Design review of a minibinder against a MarR family regulator from Gryllotalpicola

The target is a winged helix-turn-helix transcriptional regulator of the MarR family, from Gryllotalpicola.

Target sequence: MSASIDFFNELVRAEILVYNGVDARMKAEHGVTVGTIEILSLIDSTEHARVDDIVRALDLRVGTASKIIDRYASAGWVERLPNPDDRRSSWIVLTDAGAKVLAEGRPAFEASVRDLVSGLSHSELRTLRTLLVKLAASIEAGQPS

The site on the target is mostly helical. It includes the nonpolar and aromatic residues I16, Y19, I39, L58, I68 and Y72, along with polar and charged ones such as E15, N20, T36, T64, K67 and R71. Loops contribute T33, D59, L60 and R61.

The binder has 63 residues and starts as: MDAEELREILRLAVRLFFSSKGFDDDEIEELMEDVDIADFRSLGDRRAIVRARWLYDRDRRRR

Predicted structure:
Amino acid sequence: MSASIDFFNELVRAEILVYNGVDARMKAEHGVTVGTIEILSLIDSTEHARVDDIVRALDLRVGTASKIIDRYASAGWVERLPNPDDRRSSWIVLTDAGAKVLAEGRPAFEASVRDLVSGLSHSELRTLRTLLVKLAASIEAGQPS
Amino acid sequence: MDAEELREILRLAVRLFFSSKGFDDDEIEELMEDVDIADFRSLGDRRAIVRARWLYDRDRRRR
């Protein structure tokens, strides 16, 4: 009972602390959130990105994904372009400003993560990563089909 | 957990979700007027829900 529950609680706590710490540094130093970088990166890496690509990647409703895109368009980071293959949908592309945010945000995110986990040695981080991968694989292998 | 407690946790989860996408507090307050909590539960942003529950439980312990 207690060892497994202690593990579960510490896993949740560690994720929250790391995520919030990285996000706080990103906001303070770069004015952007981790989630913003995630979505801009998805748009950048998707040929002819559309709202449906955001919907699928993040498991969102279309209206929610559209509100996020509208927010980023209002910030000047993305724009909607006509889709010549389907006039009812738009392609979503990064603007020059959006590409700059992403280009600066990726290394800032990496540096922030590195700082947050610096209390662990490289060996400890490697071991932790290996164990997390093993755990995830074990859980996925046990999923009913 | 009672229905009021669940409702507060879900409201916080919606705020955390939109905050993580770069929305400021004023934008989130406007979105909260129009967001159906049932729609958000079906979206399944588990990371936001886990955070909301953790923060809600922490704040109760501090009272």

All structures and binding outcomes described here are computed, and none is measured. Each mutant is made from the template, meaning the best design so far, and is compared with it. Mutations always refer to the binder. The first template is the starting design, which cannot be placed on the target with confidence.

The D39E/R47I mutant's predicted affinity for the target is lower than the template's. It lengthens an acidic side chain in helix 3 and replaces a positive charge in helix 4 with a branched hydrocarbon. Neither design has a reliable pose, so contacts cannot explain the drop. The template stays as it is.

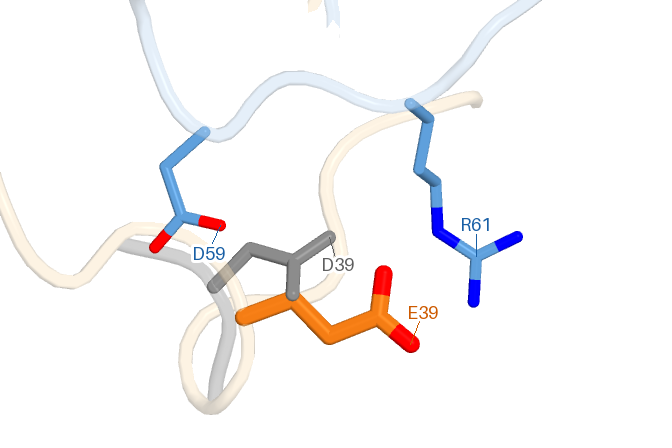
D39E near target D59 and R61, with the old binder laid onto the new pose, the old side chain in gray, the new one in orange and target residues in blue. Only one of the repeated predictions is pictured each time, with dashes for its possible hydrogen bonds; some don't hold up in repeat predictions, and the text doesn't count them.

When D39E/L43V is modeled, the complex is essentially unaffected. Both mutations are conservative changes in helix 3, one keeping a negative charge and the other a nonpolar side chain. The binder still finds no definite position on the target, and neither mutation is kept.

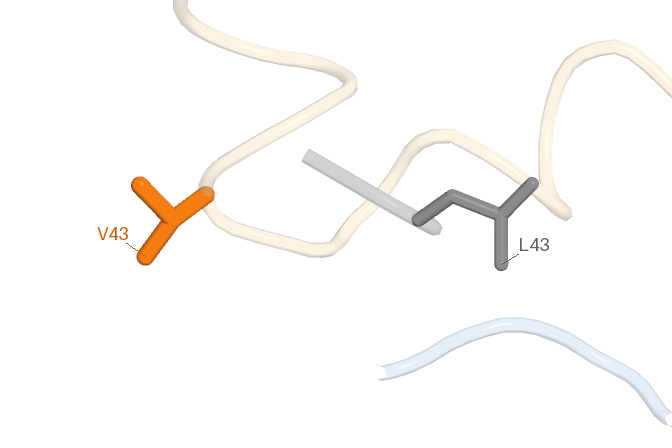
L43V, with the old binder laid onto the new pose and no target residue close enough to draw.

What K21M/D45N/R53L/W54Y does to predicted binding is strengthen it. A credible pose now appears. Binder M21, in helix 1, rests against target G35 and I68, while its backbone hydrogen-bonds to target T36 and Y72. In helix 4, Y54 lies against target I16, and L53 makes no lasting contact. The binder's loop residue N45 grazes target L58.

Methionine plausibly suits this nonpolar spot because it offers much of lysine's reach without a charge to bury. The four mutations arrive together, however, so none can be given the credit alone. This mutant becomes the template.

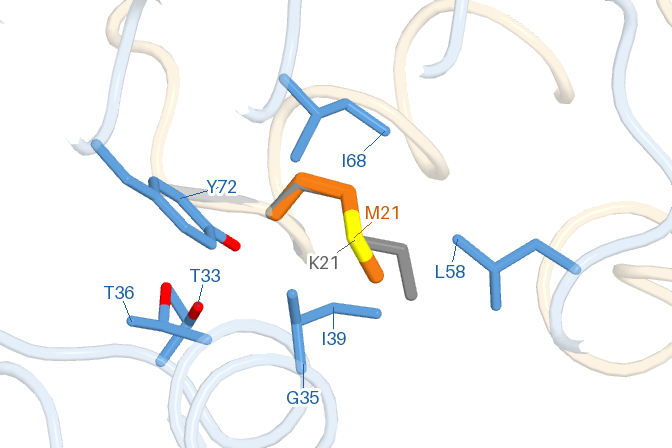
K21M among target T33, G35, T36, I39, L58, I68 and Y72.

From what the model says, F17I/M21I likely diminishes binding. In the template, F17 of helix 1 sits against target L58, L60 and I68, sharing I68 with binder M21. With isoleucine at both positions, the pose becomes uncertain. Isoleucine is also nonpolar, but it is shorter and branches next to the backbone, which suggests that this patch needs reach and shape as well as hydrophobicity. The mutant is dropped.

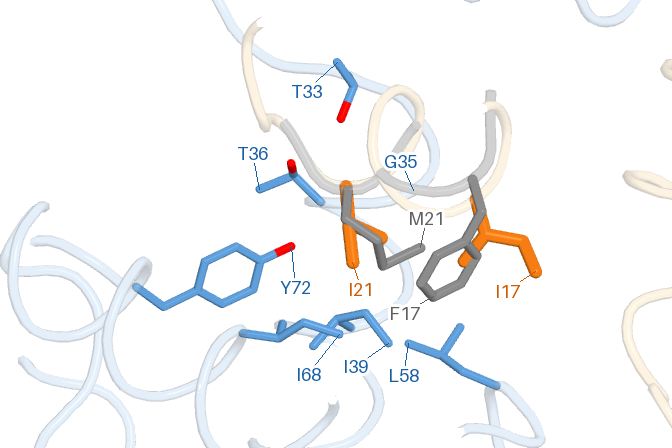
M21I and F17I, with target residues including G35, I39, L58, I68 and Y72.

Owing to M21I/L31K, the predicted complex weakens. Binder L31, in helix 2, only brushes target K67 in the template, and a lysine there could bring like charges together. The mutant has no dependable pose in which to check this. Its shared mutation with the previous mutant casts suspicion on M21I, though neither isolates it. The template keeps M21 and L31.

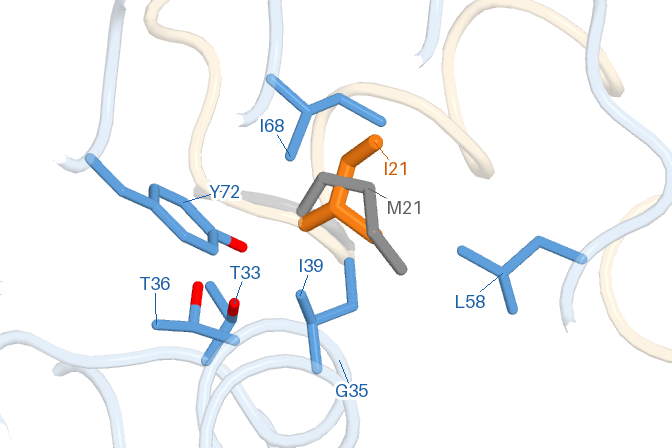
M21I, with target G35, T36, I39, I68 and Y72 among the residues drawn.

For binding to the target, M21A/R41Y is computed to be unfavorable. Alanine removes most of the side chain that meets target G35 and I68, while tyrosine replaces a helix 3 arginine that has only glancing contact with target R61. Again the binder cannot be placed reliably. An unfilled space at position 21 is a reasonable explanation, although R41Y may contribute. Neither is carried forward.

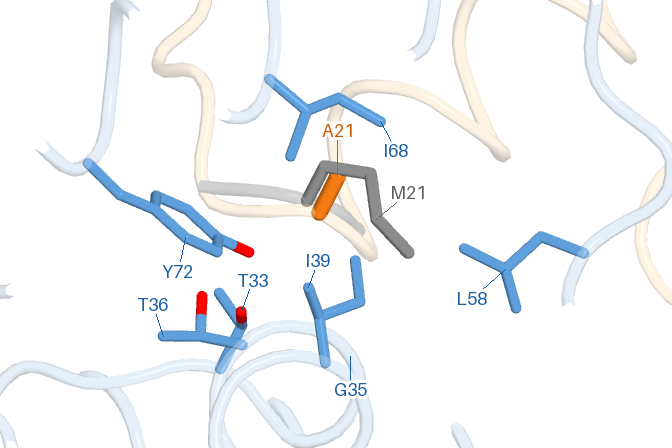
M21A, shown with target T33, G35, T36, I39, L58, I68 and Y72.

The V35A/R51F mutant seemingly has a higher affinity than the template, as modeled. Binder V35, in a loop, gives up a marginal contact with target K67, and R51 in helix 4 gives up a hydrogen bond to target N20. Neither replacement touches the target consistently in this pose.

The gains come elsewhere, at target R61. The backbone of binder D36 hydrogen-bonds to it, and binder S42 both leans on it and forms a backbone-to-backbone hydrogen bond with it. The mutations may act indirectly, by changing how the binder settles, but their own contacts do not explain the result. Both enter the template.

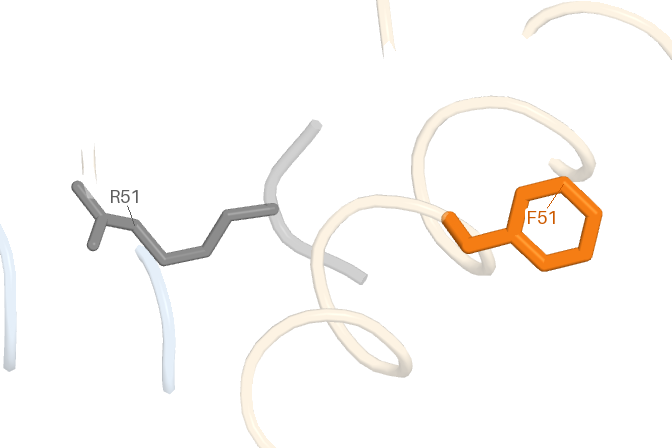
R51F, with the old binder laid onto the new pose and no target residue within drawing range.

When E27Q/I37V is modeled, the complex is destabilized. Binder E27, in helix 2, lies along target R71 and forms a salt bridge with it, whereas the neutral Q27 makes only a hydrogen bond. In helix 3, I37 skims target G63, T64 and K67, and V37 settles against K67. The hydrogen bond from binder D36 to target R61 also goes. Losing the charge pair is a plausible cause, though it cannot be separated from the change at position 37. The template is unchanged.

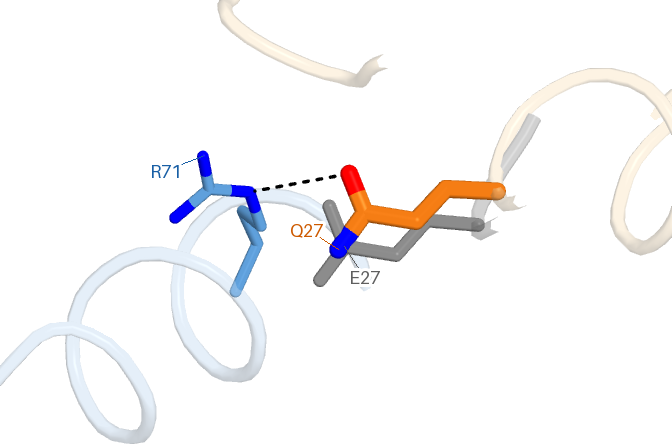
E27Q beside target R71.

The predicted effect of F17E/S20N/D39W/L53Q is to weaken binding greatly. In the template, F17 covers target L60 and I68, the backbone of S20 hydrogen-bonds to target T33 and G35, and D39 forms a salt bridge with target R61. Only L53 lacks a steady partner. The mutant has no trustworthy pose and is discarded. Glutamate would put a charge on a nonpolar patch, asparagine may crowd a close backbone approach, and tryptophan cannot keep the salt bridge. Any of these could be responsible.

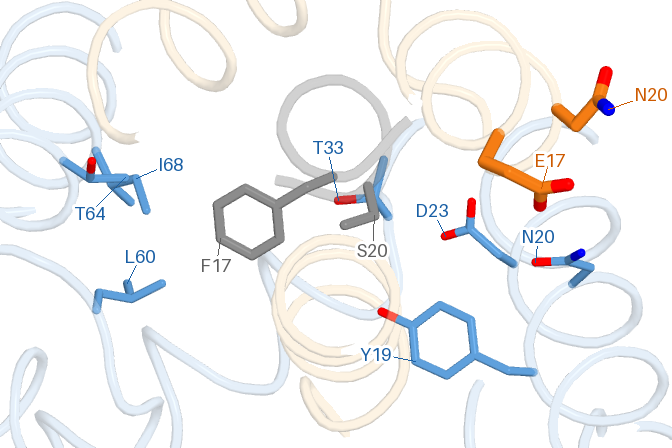
S20N and F17E, with the mutant laid onto the earlier design's pose, near target Y19, N20, D23, T33, L60, T64 and I68.

According to the model, M21F/I49L likely has little or no effect on binding. Binder F21 keeps the contacts that M21 now makes with target G35, I39 and I68, adds target L58, and preserves the backbone hydrogen bonds to target T36 and Y72. Position 49, in helix 4, has no steady contact with either side chain. Binder F17 gains contact with target T64, while binder D36 loses its bond to target R61. The space around position 21 thus appears to accept an aromatic ring, but the pair brings no clear advantage and is not adopted.

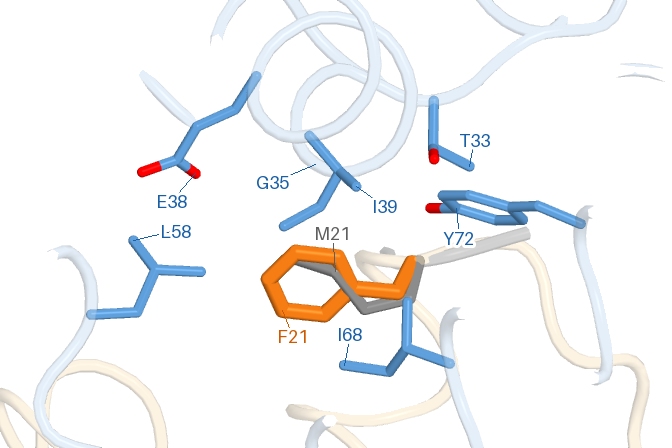
M21F among target T33, G35, E38, I39, L58, I68 and Y72.

With G22L/I37S, the computed complex weakens sharply. Binder G22 lies in the loop after helix 1, where its backbone hydrogen-bonds to target R71. Glycine allows turns and close approaches that leucine does not, so G22L may distort this loop or collide with the target. I37S also puts a small polar group where isoleucine lightly touches target G63, T64 and K67. No clear pose remains to distinguish these effects, and the template stands.

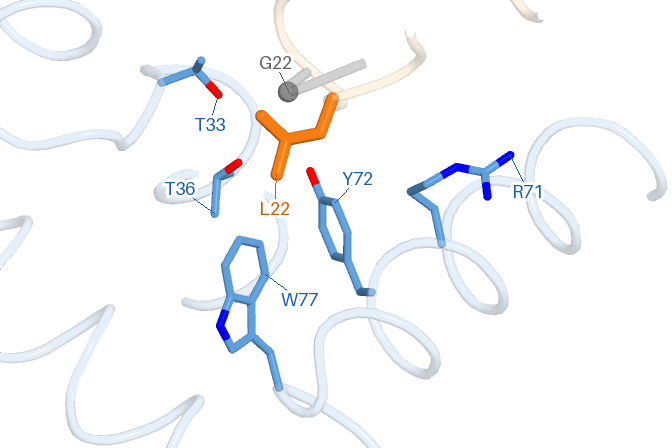
G22L, with target T33, T36, R71, Y72 and W77.

Against this target, L31F/I37T is predicted to be unfavorable. Binder F31 rests on target K67 just as L31 does in the current template, so the ring finds no new partner. T37 loses the light contacts of I37, and the bond between binder D36 and target R61 disappears. That bond is also lost in the neutral M21F/I49L mutant, so it is a weak explanation. Valine, serine and threonine at position 37 have each appeared in a poorer mutant, hinting that isoleucine supports the local structure, though each comes with another mutation. L31 and I37 stay.

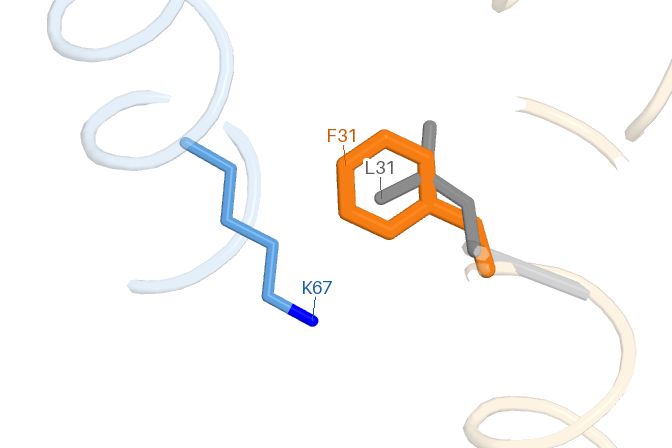
L31F next to target K67.

Compared with the template's, the F17Y/R41S mutant's expected affinity is far lower. Tyrosine adds a hydroxyl to the ring that lies on target L60 and I68, and serine replaces an arginine that scarcely reaches target R61. The binder's placement becomes unreliable. The hydroxyl may be costly to bury or may simply not fit, although R41 could also matter to the binder's own fold. Both mutations are left behind.

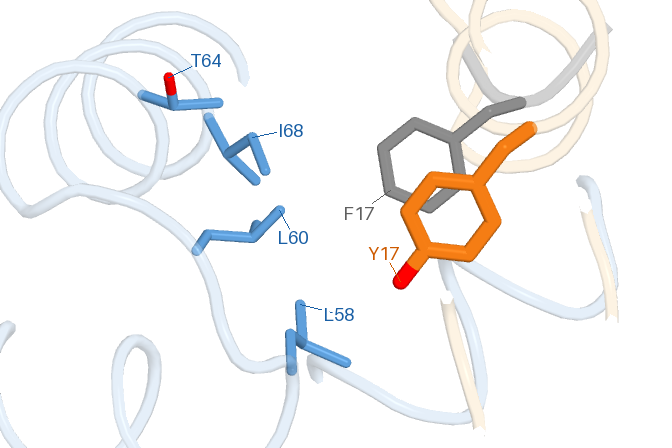
F17Y, with target L58, L60, T64 and I68.

When L16W/G44V is modeled, the complex is stabilized. Binder L16, in helix 1, has no steady contact, but W16 lies against target Y19 and hydrogen-bonds to target N20. Tryptophan's broad ring and NH group suit an aromatic residue with a polar neighbor. In the binder loop after helix 3, G44 loses its backbone bond to target D59, and V44 only brushes target L60 and T64.

The pose shifts as well. Binder F17 gains contact with target T64, the backbone of binder L43 hydrogen-bonds to that same threonine, and binder N45 bonds to the backbone of target L58. In exchange, binder M21 loses contact with target I39, and binder D36 and D39 lose their hydrogen bond and salt bridge to target R61. W16 is the more visible addition, but either mutation could drive the shift. This mutant becomes the template.

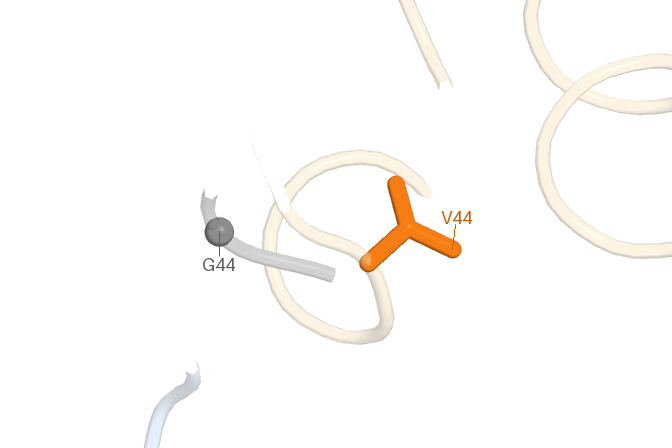
G44V, with the old binder laid onto the new pose and no target residue near enough to show.

What F40L/L55D does to binding in the model is strengthen it. Neither position 40 in helix 3 nor position 55 in helix 4 holds a contact with the target, before or after. Elsewhere, the backbone of binder S42 gains a hydrogen bond to target T64 and binder L43 comes to rest on target K67, while binder F17 lets go of target T64. A change in the binder's internal packing may present helix 3 better, but direct contacts do not account for the gain. Both mutations are kept.

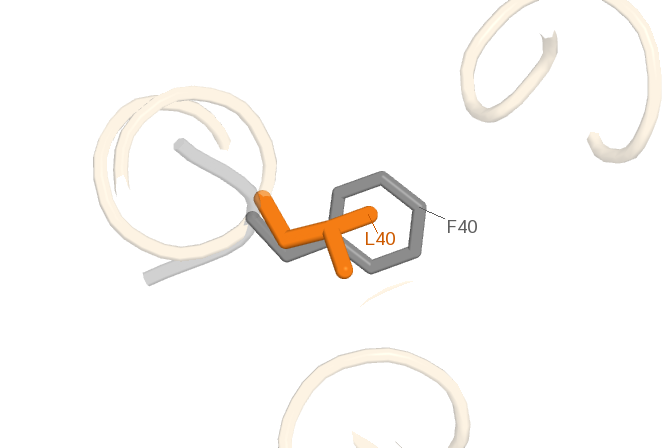
F40L, with no target residue close enough to draw.

The model indicates that N45L/Y54K likely diminishes binding by a large margin. In the template, N45 hydrogen-bonds to the backbone of target L58 and nestles against target D59 and L60, while Y54 lies on target R13 and I16. A leucine side chain cannot make that hydrogen bond, and lysine replaces a flat ring with a positive charge near target R13. Either could explain why the mutant has no convincing pose, and it is not kept.

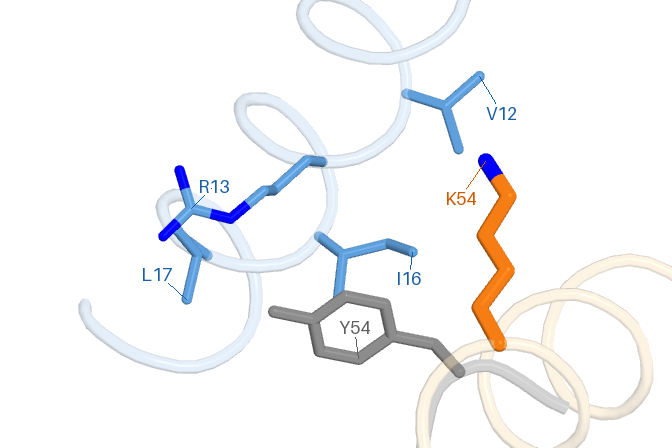
Y54K, with the mutant laid onto the earlier design's pose, near target V12, R13, I16 and L17.

The best design overall is the template produced by F40L/L55D, which differs from the start by L16W/K21M/V35A/F40L/G44V/D45N/R51F/R53L/W54Y/L55D. It is predicted to bind far better than the starting design, and its interface is modeled with confidence.

Final sequence: MDAEELREILRLAVRWFFSSMGFDDDEIEELMEDADIADLRSLVNRRAIVFALYDYDRDRRRR

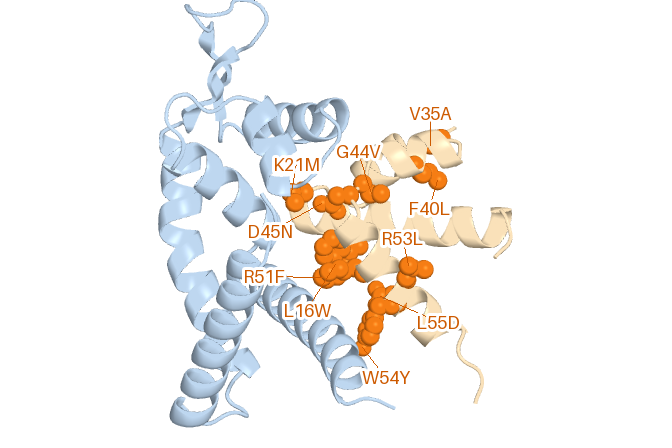
The whole final complex, with the target in pale blue, the binder in pale orange and side chains that differ from the start as orange spheres.

The predictions favor a binder that covers the target's nonpolar patch around I39, L60 and I68 with large hydrophobic side chains: phenylalanine at binder position 17 and methionine at 21, where phenylalanine also seems tolerated. In the final complex, M21 again reaches target I39, and binder F23 adds contact with target I68 and R71. The backbone of binder S20, M21 and G22 hydrogen-bonds to target T33, G35, T36, R71 and Y72, which argues for keeping positions 20 and 22 small.

Along the target helix running through R13 to N20, the predictions favor aromatic side chains at binder positions 16, 51 and 54. F51 has no steady contact when introduced, but ends up against target E15, I16, Y19 and N20. Polar contacts complete the modeled interface. Binder E27 pairs with target R71, binder R47 pairs with target E15, and binder S19 hydrogen-bonds to target K27. Binder N45 bonds to the backbone of target L58, and the backbones of binder S42 and L43 bond to target T64. The bonds from binder D36 and D39 to target R61 appear dispensable.

The changes to avoid are inferred from mutants with several mutations each, so none is established alone. The predictions disfavor short or beta-branched residues at binder positions 17 and 21, polar groups at 17, added bulk at 20 and 22, a smaller residue at 37, loss of the negative charge at 27, loss of the hydrogen-bonding side chain at 45, and a positive charge at 54.